# Reading an antibody interface on a bacterial secreted protein, one design at a time

Target, a secreted protein from bacteria: MKRLILAALLFFPLASNATTFNCKAIQEGQIDSGSQKSSVETRLDVMDKSMKVSMGGKTWRLGFIGEKSIAKMYATPDGGIAVTYIDNGSDPVFVMRPTNNDGQSALYTLSLCSEI

Starting antibody, heavy and light variable domains: VH: QVQLVQSGAEVKKPGASVKVSCKASGYNITKYAISWVRQAPGQGIEWMGWINFLNGLDNYAQKVQGRVTMTTDRSTSTAYMDLRSLRSDDTAVYYCARLRWPERPDGALAYDLDVWGQGTTVTVSS VL: DVVMTQSPLSLPVTLGQPASISCRSSQSLVDEDGDSYLNWFQQRPGQSPRRLIYKASNRSSGVPDRFSGSGSGTDFTLKISRVEAEDVGFYYCMQGFEYPPTFGGGTKVEIK

Folding the sequences together gives this model.
Amino acid sequence: MKRLILAALLFFPLASNATTFNCKAIQEGQIDSGSQKSSVETRLDVMDKSMKVSMGGKTWRLGFIGEKSIAKMYATPDGGIAVTYIDNGSDPVFVMRPTNNDGQSALYTLSLCSEI
Amino acid sequence: QVQLVQSGAEVKKPGASVKVSCKASGYNITKYAISWVRQAPGQGIEWMGWINFLNGLDNYAQKVQGRVTMTTDRSTSTAYMDLRSLRSDDTAVYYCARLRWPERPDGALAYDLDVWGQGTTVTVSS
Amino acid sequence: DVVMTQSPLSLPVTLGQPASISCRSSQSLVDEDGDSYLNWFQQRPGQSPRRLIYKASNRSSGVPDRFSGSGSGTDFTLKISRVEAEDVGFYYCMQGFEYPPTFGGGTKVEIK
């Protein structure tokens, strides 16, 4: 058996509906004073039951936790990072909500997304 | 030591509302959600939805969507389930349970109800 | 939704004898590491459910070792090695693999 065939079998992509987006994340309203407002490049790998989010050099793996109408919700296992994926049939919108242990949340709107 | 204590039984007429409480103790409530399920007489257990104490994130089963509101009060460690426009087929024992989301190897979440409240009987009759 | 089917619906047992309850899911509950996300609950008369078994075969803390779970994928079994009077009640399986979680119809265990 040739190495290429074996390597292709070992690395053959799993059957998945992954869709990758590059978006601009803009933080809405800052809770603490002195925080910077900036647009951050964000990558989202969206699958039916999971999502991987990369922002600011950090990466999170989120699992699907439910849906409401056209919105699918994903979160880390402890719920500390939540992302709502709104599929309105045109431009996707993501709302990312990190929550610290004191219950304080930031809100990021992820827009200007391009599929890659 | 981990305990969920629910409010007492309710008798309601069709068209009314009921609000059931679930007080949590003995654990860090910000690490878990509260799920609500119900069991009608002679029927199986039906999932109603869940709410997270940490940030109020919730999700409702489609069968009760539009009639249910779940809320939390972190200061009293209490979750609430409010069911409106009651019908006779809403007669059931309502349970709160502590919900975990164990991470699976592929990044998806699993679902685990490890601690249950004692149940609240809601009877809907004319 | 994943359909969970329990059998039997009613299980009359003799004290001190073994009992076995079956649960079948309409789809596989196993992950790539081989864990099956199947839980068993006991509901004694007049009490709330209590979790006996998680991930198909792991006993919860405080559960007597006469209770055991087995199976993988779609077919699961709860066994009671020697039934005691306190084991009377309803037993439910639950899948926690796909949202929403779904339950079997229950098995009533009673002493004959």
């Amino acid at each position: 058996m040739k190495r290429l065939i074996l390597a292709a079998l070992l690395f053959f992509p799993l059957a998945s509906n992954a869709t990758t987006f590059n978006c601009k994340a803009i933080q809405e309203g800052q809770i603490d004073s002195g925080s910077q407002k900036s647009s951050v490049e964000t990558r989202l790998d969206v699958m039916d039951k999971s999502m991987k989010v990369s922002m600011g050099g950090k990466t999170w793996r989120l699992g699907f936790i439910g849906e409401k109408s056209i919105a699918k919700m994903y979160a880390t296992p402890d719920g500390g990072i939540a992302v709502t994926y709104i599929d309105n049939g045109s431009d996707p919108v993501f709302v990312m909500r990190p929550t610290n242990n004191d219950g304080q949340s930031a809100l990021y709107t992820l827009s200007l997304c391009s599929e890659i | 030591q981990v305990q969920l204590v629910q409010s007492g039984a309710e008798v309601k007429k069709p068209g009314a509302s009921v609000k059931v409480s679930c007080k949590a103790s003995g654990y860090n409530i910000t690490k878990y959600a509260i799920s609500w399920v119900r069991q009608a007489p002679g029927q199986g257990i039906e999932w109603m939805g869940w709410i997270n104490f940490l940030n109020g994130l919730d999700n409702y089963a489609q069968k009760v969507q539009g009639r249910v509101t779940m809320t939390t009060d972190r200061s009293t460690s209490t979750a609430y389930m409010d069911l409106r426009s009651l019908r006779s087929d809403d007669t059931a024992v309502y349970y709160c349970a502590r919900l975990r989301w164990p991470e699976r190897p592929d990044g998806a979440l699993a679902y685990d109800l490890d601690v249950w409240g004692q149940g609240t009987t809601v009877t809907v009759s004319s | 939704d994943v359909v969970m089917t329990q059998s039997p619906l009613s299980l009359p047992v003799t004290l001190g004898q073994p009992a076995s309850i079956s649960c079948r899911s309409s789809q596989s509950l196993v992950d790539e590491d081989g864990d099956s996300y199947l839980n068993w609950f006991q509901q004694r008369p007049g009490q709330s459910p209590r979790r006996l078994i998680y991930k198909a075969s792991n006993r919860s803390s405080g559960v007597p070792d006469r209770f055991s779970g087995s199976g993988s994928g779609t077919d699961f079994t709860l066994k009671i090695s020697r039934v005691e009077a306190e084991d009377v009640g309803f037993y439910y399986c639950m899948q926690g693999f796909e949202y929403p979680p779904t339950f079997g119809g229950g098995t009533k265990v009673e002493i004959k």

The binding site combines strands and loops. Target Gly63, Phe64 and Ile65 lie on a strand, with Lys49, Ser50, Arg61 and Lys68 nearby. Loops contribute Pro77, Asp78 and Gly79, plus the stretch around Thr99 and Asn101. In the starting model, heavy-chain Trp50 rests on Ile65, Leu54 and Asn55 meet Thr99, Trp101 covers Pro77, and Leu109 sits against Gly63. Asn55 also hydrogen-bonds to the backbone of Gly79.

Both the structures and the binding outcomes here are computed, not measured in a laboratory. Residues are numbered sequentially along each chain, not by an antibody scheme. Each design is compared with the baseline, the best design so far.

## 1. Heavy-chain Trp101Phe + Ala108Asp + Tyr111Asp

All three positions are in CDR-H3. Trp101 packed against target Pro77, while Ala108 and Tyr111 only grazed Ser50 and Phe64. On this prediction, the three replacements together would make binding much weaker, so the baseline stayed as it was. The model gave no dependable placement for the new side chains. One likely problem is Asp111, which puts a negative charge where an aromatic ring had been near Phe64.

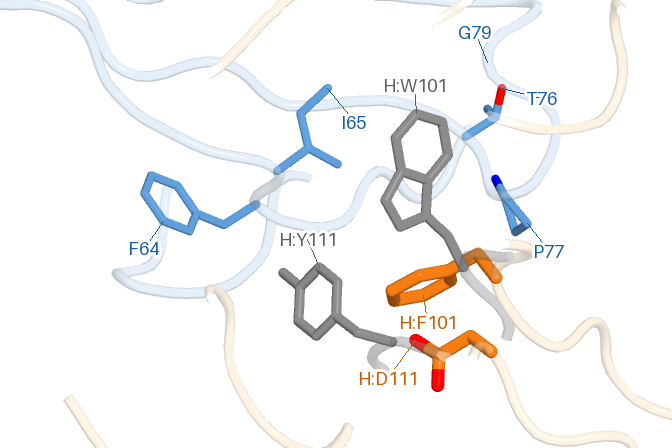
Heavy-chain Trp101Phe and Tyr111Asp, laid onto the earlier design's pose near target Phe64, Ile65 and Pro77, with old side chains gray, new ones orange and target residues blue. Each close-up shows one of several predicted models, with close polar atoms joined by dashes; only those that persist from model to model count as bonds in the text.

## 2. Heavy-chain Leu54Asn + Leu109Phe, light-chain Tyr99Ile

Heavy-chain Leu54, in CDR-H2, packed on target Thr99, and Leu109 on Gly63. Light-chain Tyr99 made slight contact with Phe64 and Ile65. The binder bearing these replacements was predicted to engage the target less tightly than the baseline, which was kept. Its new contacts could not be placed with confidence. Asn54 may have contributed, since a polar side chain offers less hydrophobic surface than leucine.

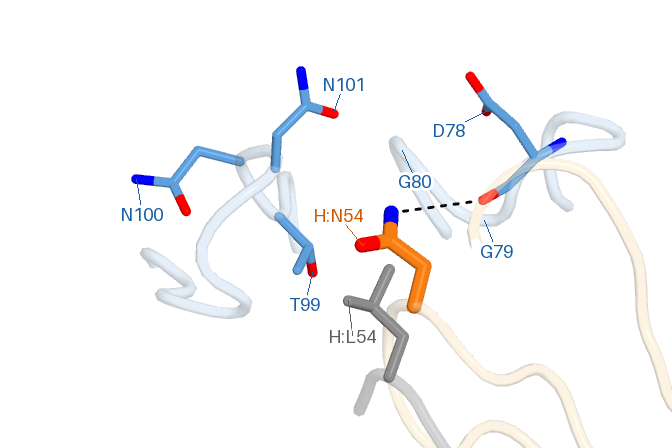
Heavy-chain Leu54Asn beside target Gly79, Thr99 and Asn100.

## 3. Heavy-chain Leu54Ile + Gly107Pro, light-chain Tyr99His

Heavy-chain Leu54 again started on target Thr99. Gly107, in CDR-H3, skimmed Ser50 and Arg61, and light-chain Tyr99 lightly met Phe64 and Ile65. The predicted binding call for this trio was a large weakening relative to the baseline, which did not change. No reliable contacts emerged for the replacements. Added bulk at position 107, where glycine has no side chain beyond a hydrogen, is a plausible contributor.

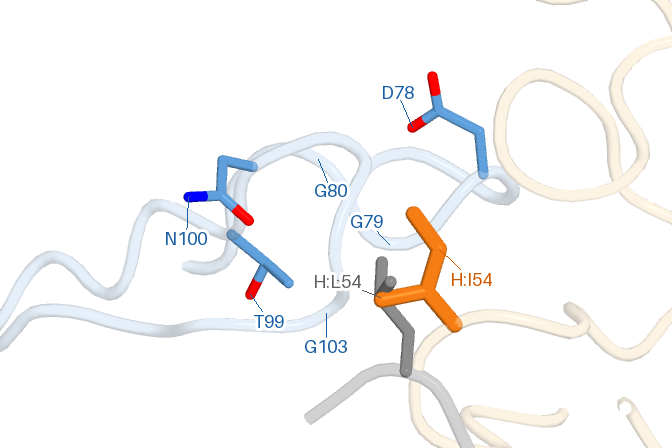
Heavy-chain Leu54Ile beside target Gly79, Thr99 and Asn100.

## 4. Heavy-chain Asn52Met + Leu109Asn + Tyr111Phe

Asn52, in CDR-H2, brushed target Asp78 and Gly79. Leu109 packed on Gly63, and Tyr111 touched Phe64 only lightly. With these replacements introduced, the predicted verdict was a large improvement in binding, and all three were carried forward into a new baseline. Met52 packed on Gly79 and Phe111 on Ile65. Asn109 stayed against Gly63 while hydrogen-bonding to the backbone of Gly63 and Phe64. Elsewhere, Lys31 gained a salt bridge with Asp78, and Trp101 gained hydrogen bonds to the backbone of Thr76 and Pro77. Asn109's polar side chain probably suits the exposed backbone there, though the three effects cannot be separated.

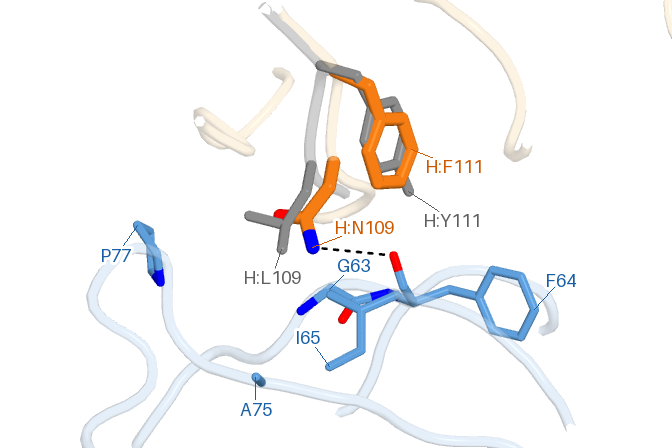
Heavy-chain Leu109Asn and Tyr111Phe near target Gly63, Phe64 and Ile65.

## 5. Heavy-chain Leu54Tyr + Leu57Val + Gly107Asn

In the new baseline, Leu54 packed on target Thr99, and Leu57 barely reached Ala82. Gly107 lay close to several residues from Lys49 to Gly63 without firm contact. It was this trio whose consequences were predicted next: binding worsened greatly, and the baseline stood. The model did not settle on a trustworthy arrangement. Larger side chains at 54 and 107 may have been hard to accommodate.

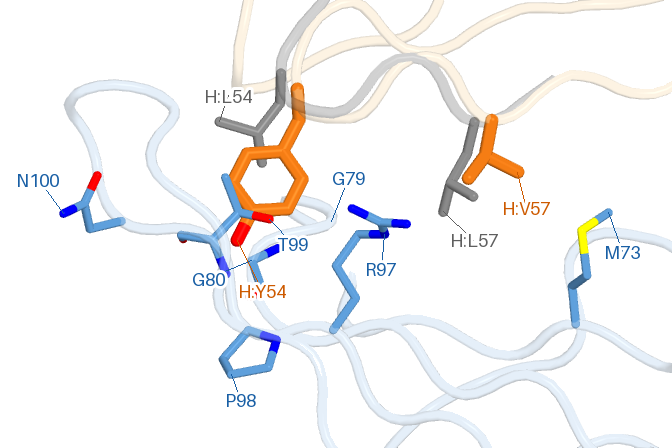
Heavy-chain Leu54Tyr and Leu57Val, laid onto the earlier design's pose near target Gly79, Arg97 and Thr99.

## 6. Heavy-chain Trp50Leu + Leu54Ile + Trp101Thr

Trp50 packed on target Ile65 and hydrogen-bonded to its backbone. Leu54 held Thr99. Trp101 packed on Ile65 and Pro77, with hydrogen bonds to the backbone of Thr76 and Pro77. On this prediction, the combined replacements would make binding weaker, and the baseline remained. Leu50 found no lasting contact, and Thr101 kept only a hydrogen bond to the Pro77 backbone. Ile54, by contrast, packed on Gly79 and Thr99. The loss of two large aromatic surfaces is a reasonable explanation.

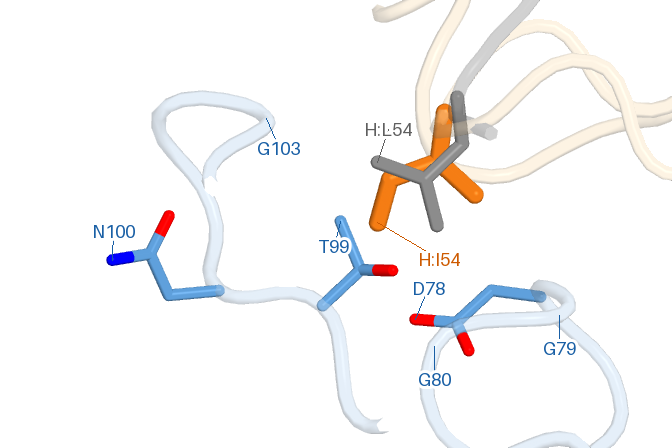
Heavy-chain Leu54Ile beside target Asp78, Gly79 and Thr99.

## 7. Heavy-chain Lys31Ile + Trp50Phe + Asn109Asp

Lys31, in CDR-H1, formed a salt bridge with target Asp78 and a hydrogen bond with Asn101. Trp50 was anchored on Ile65, and Asn109 on Gly63 and the neighboring backbone. The binder bearing these replacements was predicted to engage the target far less tightly than the baseline, which was retained. The replacement contacts were too uncertain to read. Isoleucine is uncharged, so it could not restore the salt bridge to Asp78, a likely part of the loss.

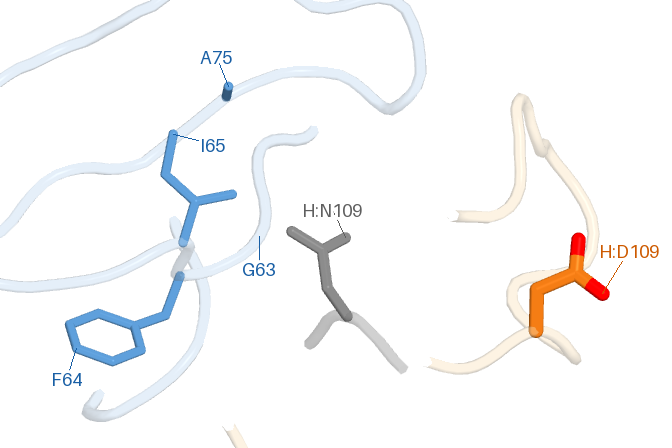
Heavy-chain Asn109Asp, laid onto the earlier design's pose near target Gly63, Phe64 and Ile65.

## 8. Heavy-chain Gly107Ser + Ala108Ile, light-chain Tyr99His

Heavy-chain Gly107 ran close to target residues from Lys49 to Gly63, and Ala108 packed on Lys49. Light-chain Tyr99 covered Phe64 and Gly66. The predicted binding call was a large weakening relative to the baseline, which was left unchanged. None of the new contacts could be trusted. Extra bulk at the neighboring positions 107 and 108 may have been poorly tolerated.

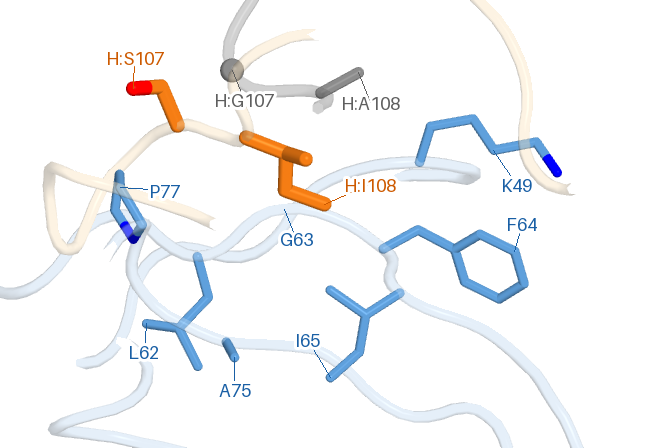
Heavy-chain Gly107Ser and Ala108Ile, laid onto the earlier design's pose near target Lys49, Gly63 and Phe64.

## 9. Heavy-chain Glu103Leu + Ala108Asp, light-chain Tyr99Trp

Heavy-chain Glu103 formed a salt bridge with target Arg61, and Ala108 packed on Lys49. Light-chain Tyr99 lay against Phe64 and Gly66. With these replacements introduced, the predicted verdict was a severe impairment of binding, so the baseline was kept. Leu103 moved onto Pro77, Asp108 stayed on Lys49 and hydrogen-bonded to the Phe64 backbone, and light-chain Trp99 kept both of tyrosine's contacts. The Arg61 salt bridge was gone, as was Trp50's hydrogen bond to Ile65. These changes do not clearly explain so large a drop.

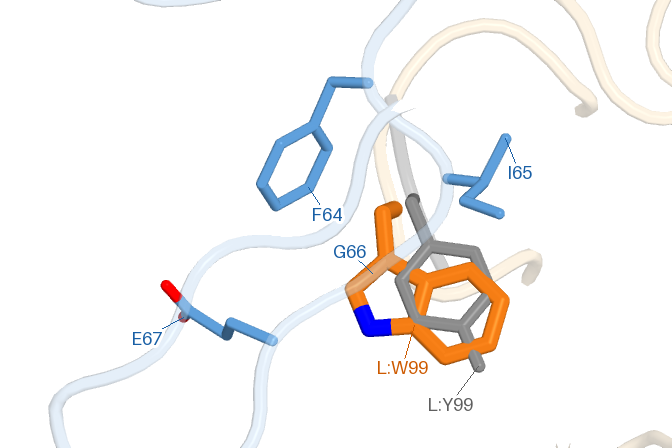
Light-chain Tyr99Trp near target Phe64, Ile65 and Gly66.

## 10. Heavy-chain Trp101Phe + Glu103Leu + Asn109Leu

Trp101 covered target Ile65 and Pro77 and hydrogen-bonded to backbone nearby. Glu103 paired with Arg61, and Asn109 combined packing on Gly63 with backbone hydrogen bonds. It was this trio whose predicted consequences were tested: binding held about level, and the baseline was not replaced. Phe101 stayed on Ile65, Leu103 made no stable contact, and Leu109 packed on Gly63 and Pro77. Leu109's hydrophobic contact may have offset some of the lost polar ones.

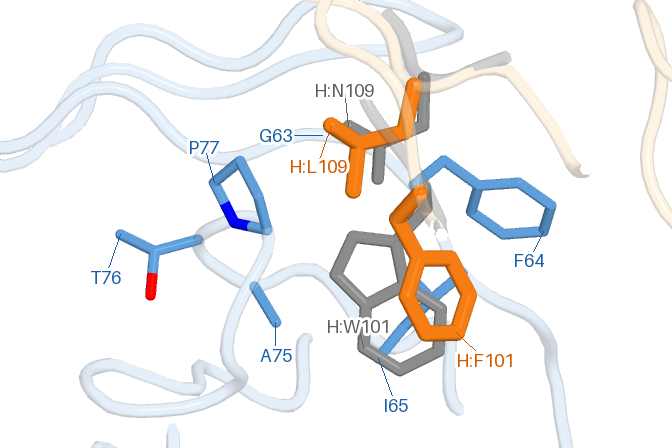
Heavy-chain Trp101Phe and Asn109Leu near target Gly63, Ile65 and Pro77.

## 11. Heavy-chain Asn55Arg + Asn59Leu, light-chain Tyr99Trp

Heavy-chain Asn55 hydrogen-bonded to the backbone of target Gly79. Asn59 packed on Gly66 and hydrogen-bonded to the Glu67 backbone, while light-chain Tyr99 covered Phe64 and Gly66. On this prediction, the trio would make binding much weaker, leaving the baseline in place. Arg55 reached Arg97 only through its own backbone, and Leu59 shifted to Lys68. Light-chain Trp99 still packed well, but Lys31's salt bridge and Met52's contact with Gly79 disappeared. Leucine's nonpolar side chain cannot replace Asn59's hydrogen bond, which probably contributed.

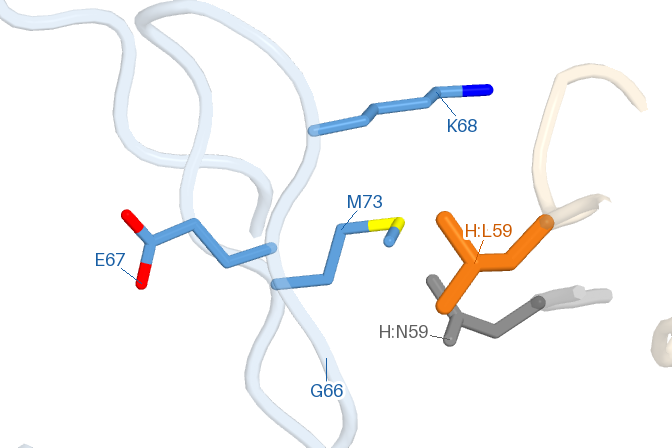
Heavy-chain Asn59Leu near target Gly66, Glu67 and Lys68.

## 12. Heavy-chain Lys31Tyr + Trp50Gln + Ala108Tyr

Lys31 joined target Asp78 and Asn101, Trp50 held Ile65, and Ala108 packed on Lys49. The binder bearing these replacements was predicted to engage the target far less tightly than the baseline, which carried on unchanged. The model offered no dependable view of the new contacts. Tyrosine lacks lysine's positive charge, so losing the attraction to Asp78 is one likely cost.

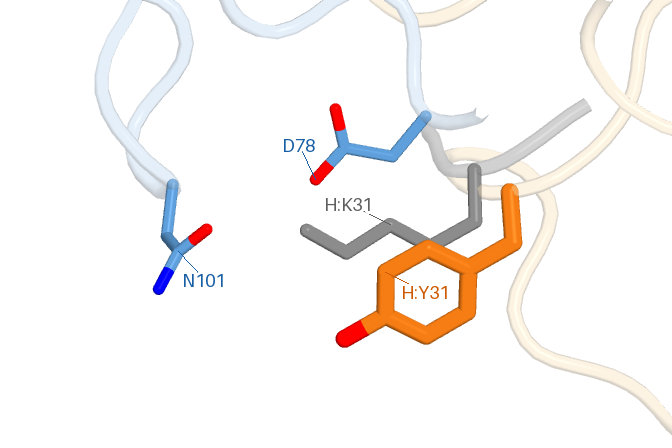
Heavy-chain Lys31Tyr, laid onto the earlier design's pose near target Asp78 and Asn101.

## 13. Heavy-chain Glu103Leu + Asp106Glu + Asn109Glu

Glu103 was paired with target Arg61, Asp106 lightly touched Ser50 and Arg61, and Asn109 held Gly63 and nearby backbone. The predicted binding call was a large weakening relative to the baseline, which was kept. The new side chains had no clear resting place. Glu109 is both longer than asparagine and negatively charged, a likely mismatch for that spot.

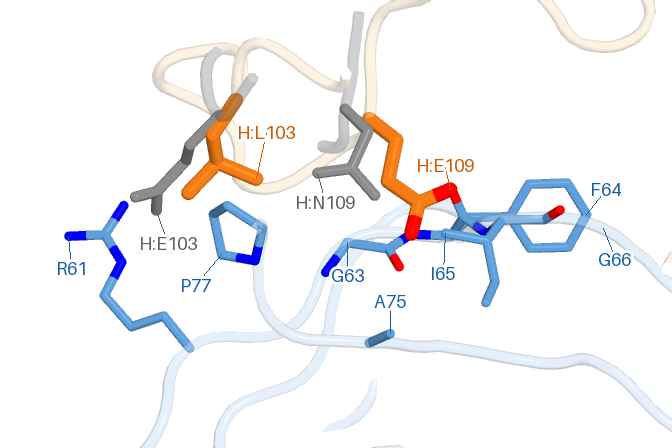
Heavy-chain Glu103Leu and Asn109Glu, laid onto the earlier design's pose near target Arg61, Gly63 and Pro77.

## 14. Heavy-chain Trp101Met + Pro102Ile + Glu103Gln

Trp101 packed on target Ile65 and Pro77 and hydrogen-bonded to the backbone of Thr76 and Pro77. Pro102 had no steady contact, and Glu103 formed a salt bridge with Arg61. With these replacements introduced, the predicted verdict was an improvement in binding, and all three were carried forward as the new baseline. Met101 kept the packing but not the hydrogen bonds, and Ile102 just reached Pro77. Gln103 packed on Arg61 and Pro77 and hydrogen-bonded to the Arg61 backbone. Gln103's uncharged but polar side chain may suit this mixed surface, though its share of the gain is unknown.

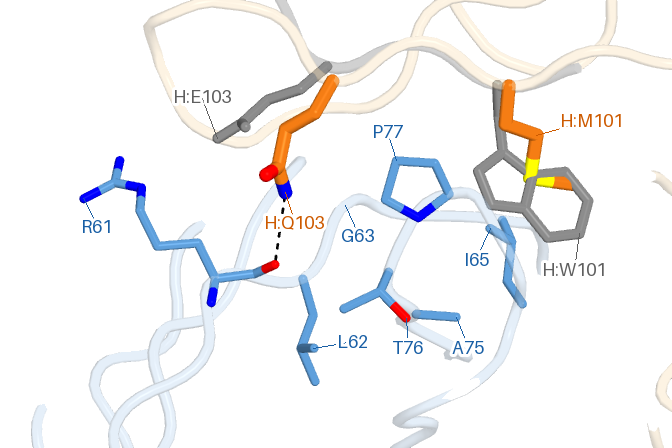
Heavy-chain Trp101Met and Glu103Gln near target Arg61, Ile65 and Pro77.

## What this target wants from a binder

The last baseline was the best design overall, with predicted binding far stronger than at the start: VH: QVQLVQSGAEVKKPGASVKVSCKASGYNITKYAISWVRQAPGQGIEWMGWIMFLNGLDNYAQKVQGRVTMTTDRSTSTAYMDLRSLRSDDTAVYYCARLRMIQRPDGANAFDLDVWGQGTTVTVSS VL: DVVMTQSPLSLPVTLGQPASISCRSSQSLVDEDGDSYLNWFQQRPGQSPRRLIYKASNRSSGVPDRFSGSGSGTDFTLKISRVEAEDVGFYYCMQGFEYPPTFGGGTKVEIK

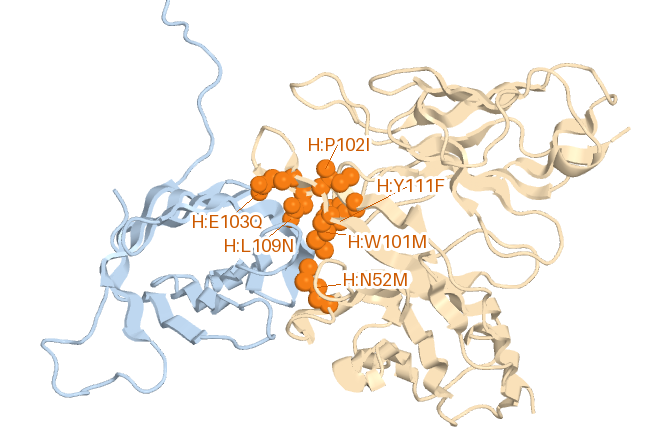
The whole final complex, with the target pale blue, the binder pale orange and the side chains that differ from the start shown as orange spheres.

The predictions favor a heavy-chain-led interface. At position 31, they favor a positive charge facing target Asp78; both neutral replacements appeared in much weaker designs. Trp50 is worth keeping on Ile65, since every design that replaced it lost ground. Met52 and Leu54 supply hydrophobic contact near Gly79 and Thr99, while Asn55 and Asn59 supply hydrogen bonds to target backbone.

In CDR-H3, position 101 needs packing on Ile65 and Pro77, which methionine provides in the best design. Gln103 combines packing with a hydrogen bond beside Arg61. Small residues look safest at 107 and 108, although even serine at 107 appeared in a failing trio. Asn109 suits the Gly63 strand; leucine there held level in one trio, while acidic replacements came with large losses. Phe111 adds packing on Ile65.

On the light chain, Tyr99 covers Phe64, Ile65 and Gly66, and Glu98 forms a salt bridge with Lys49. Tryptophan at 99 preserved the packing but appeared only in weaker designs, so its own effect is unresolved. That caution applies throughout: replacements were always tested in threes, so these are preferences rather than isolated effects.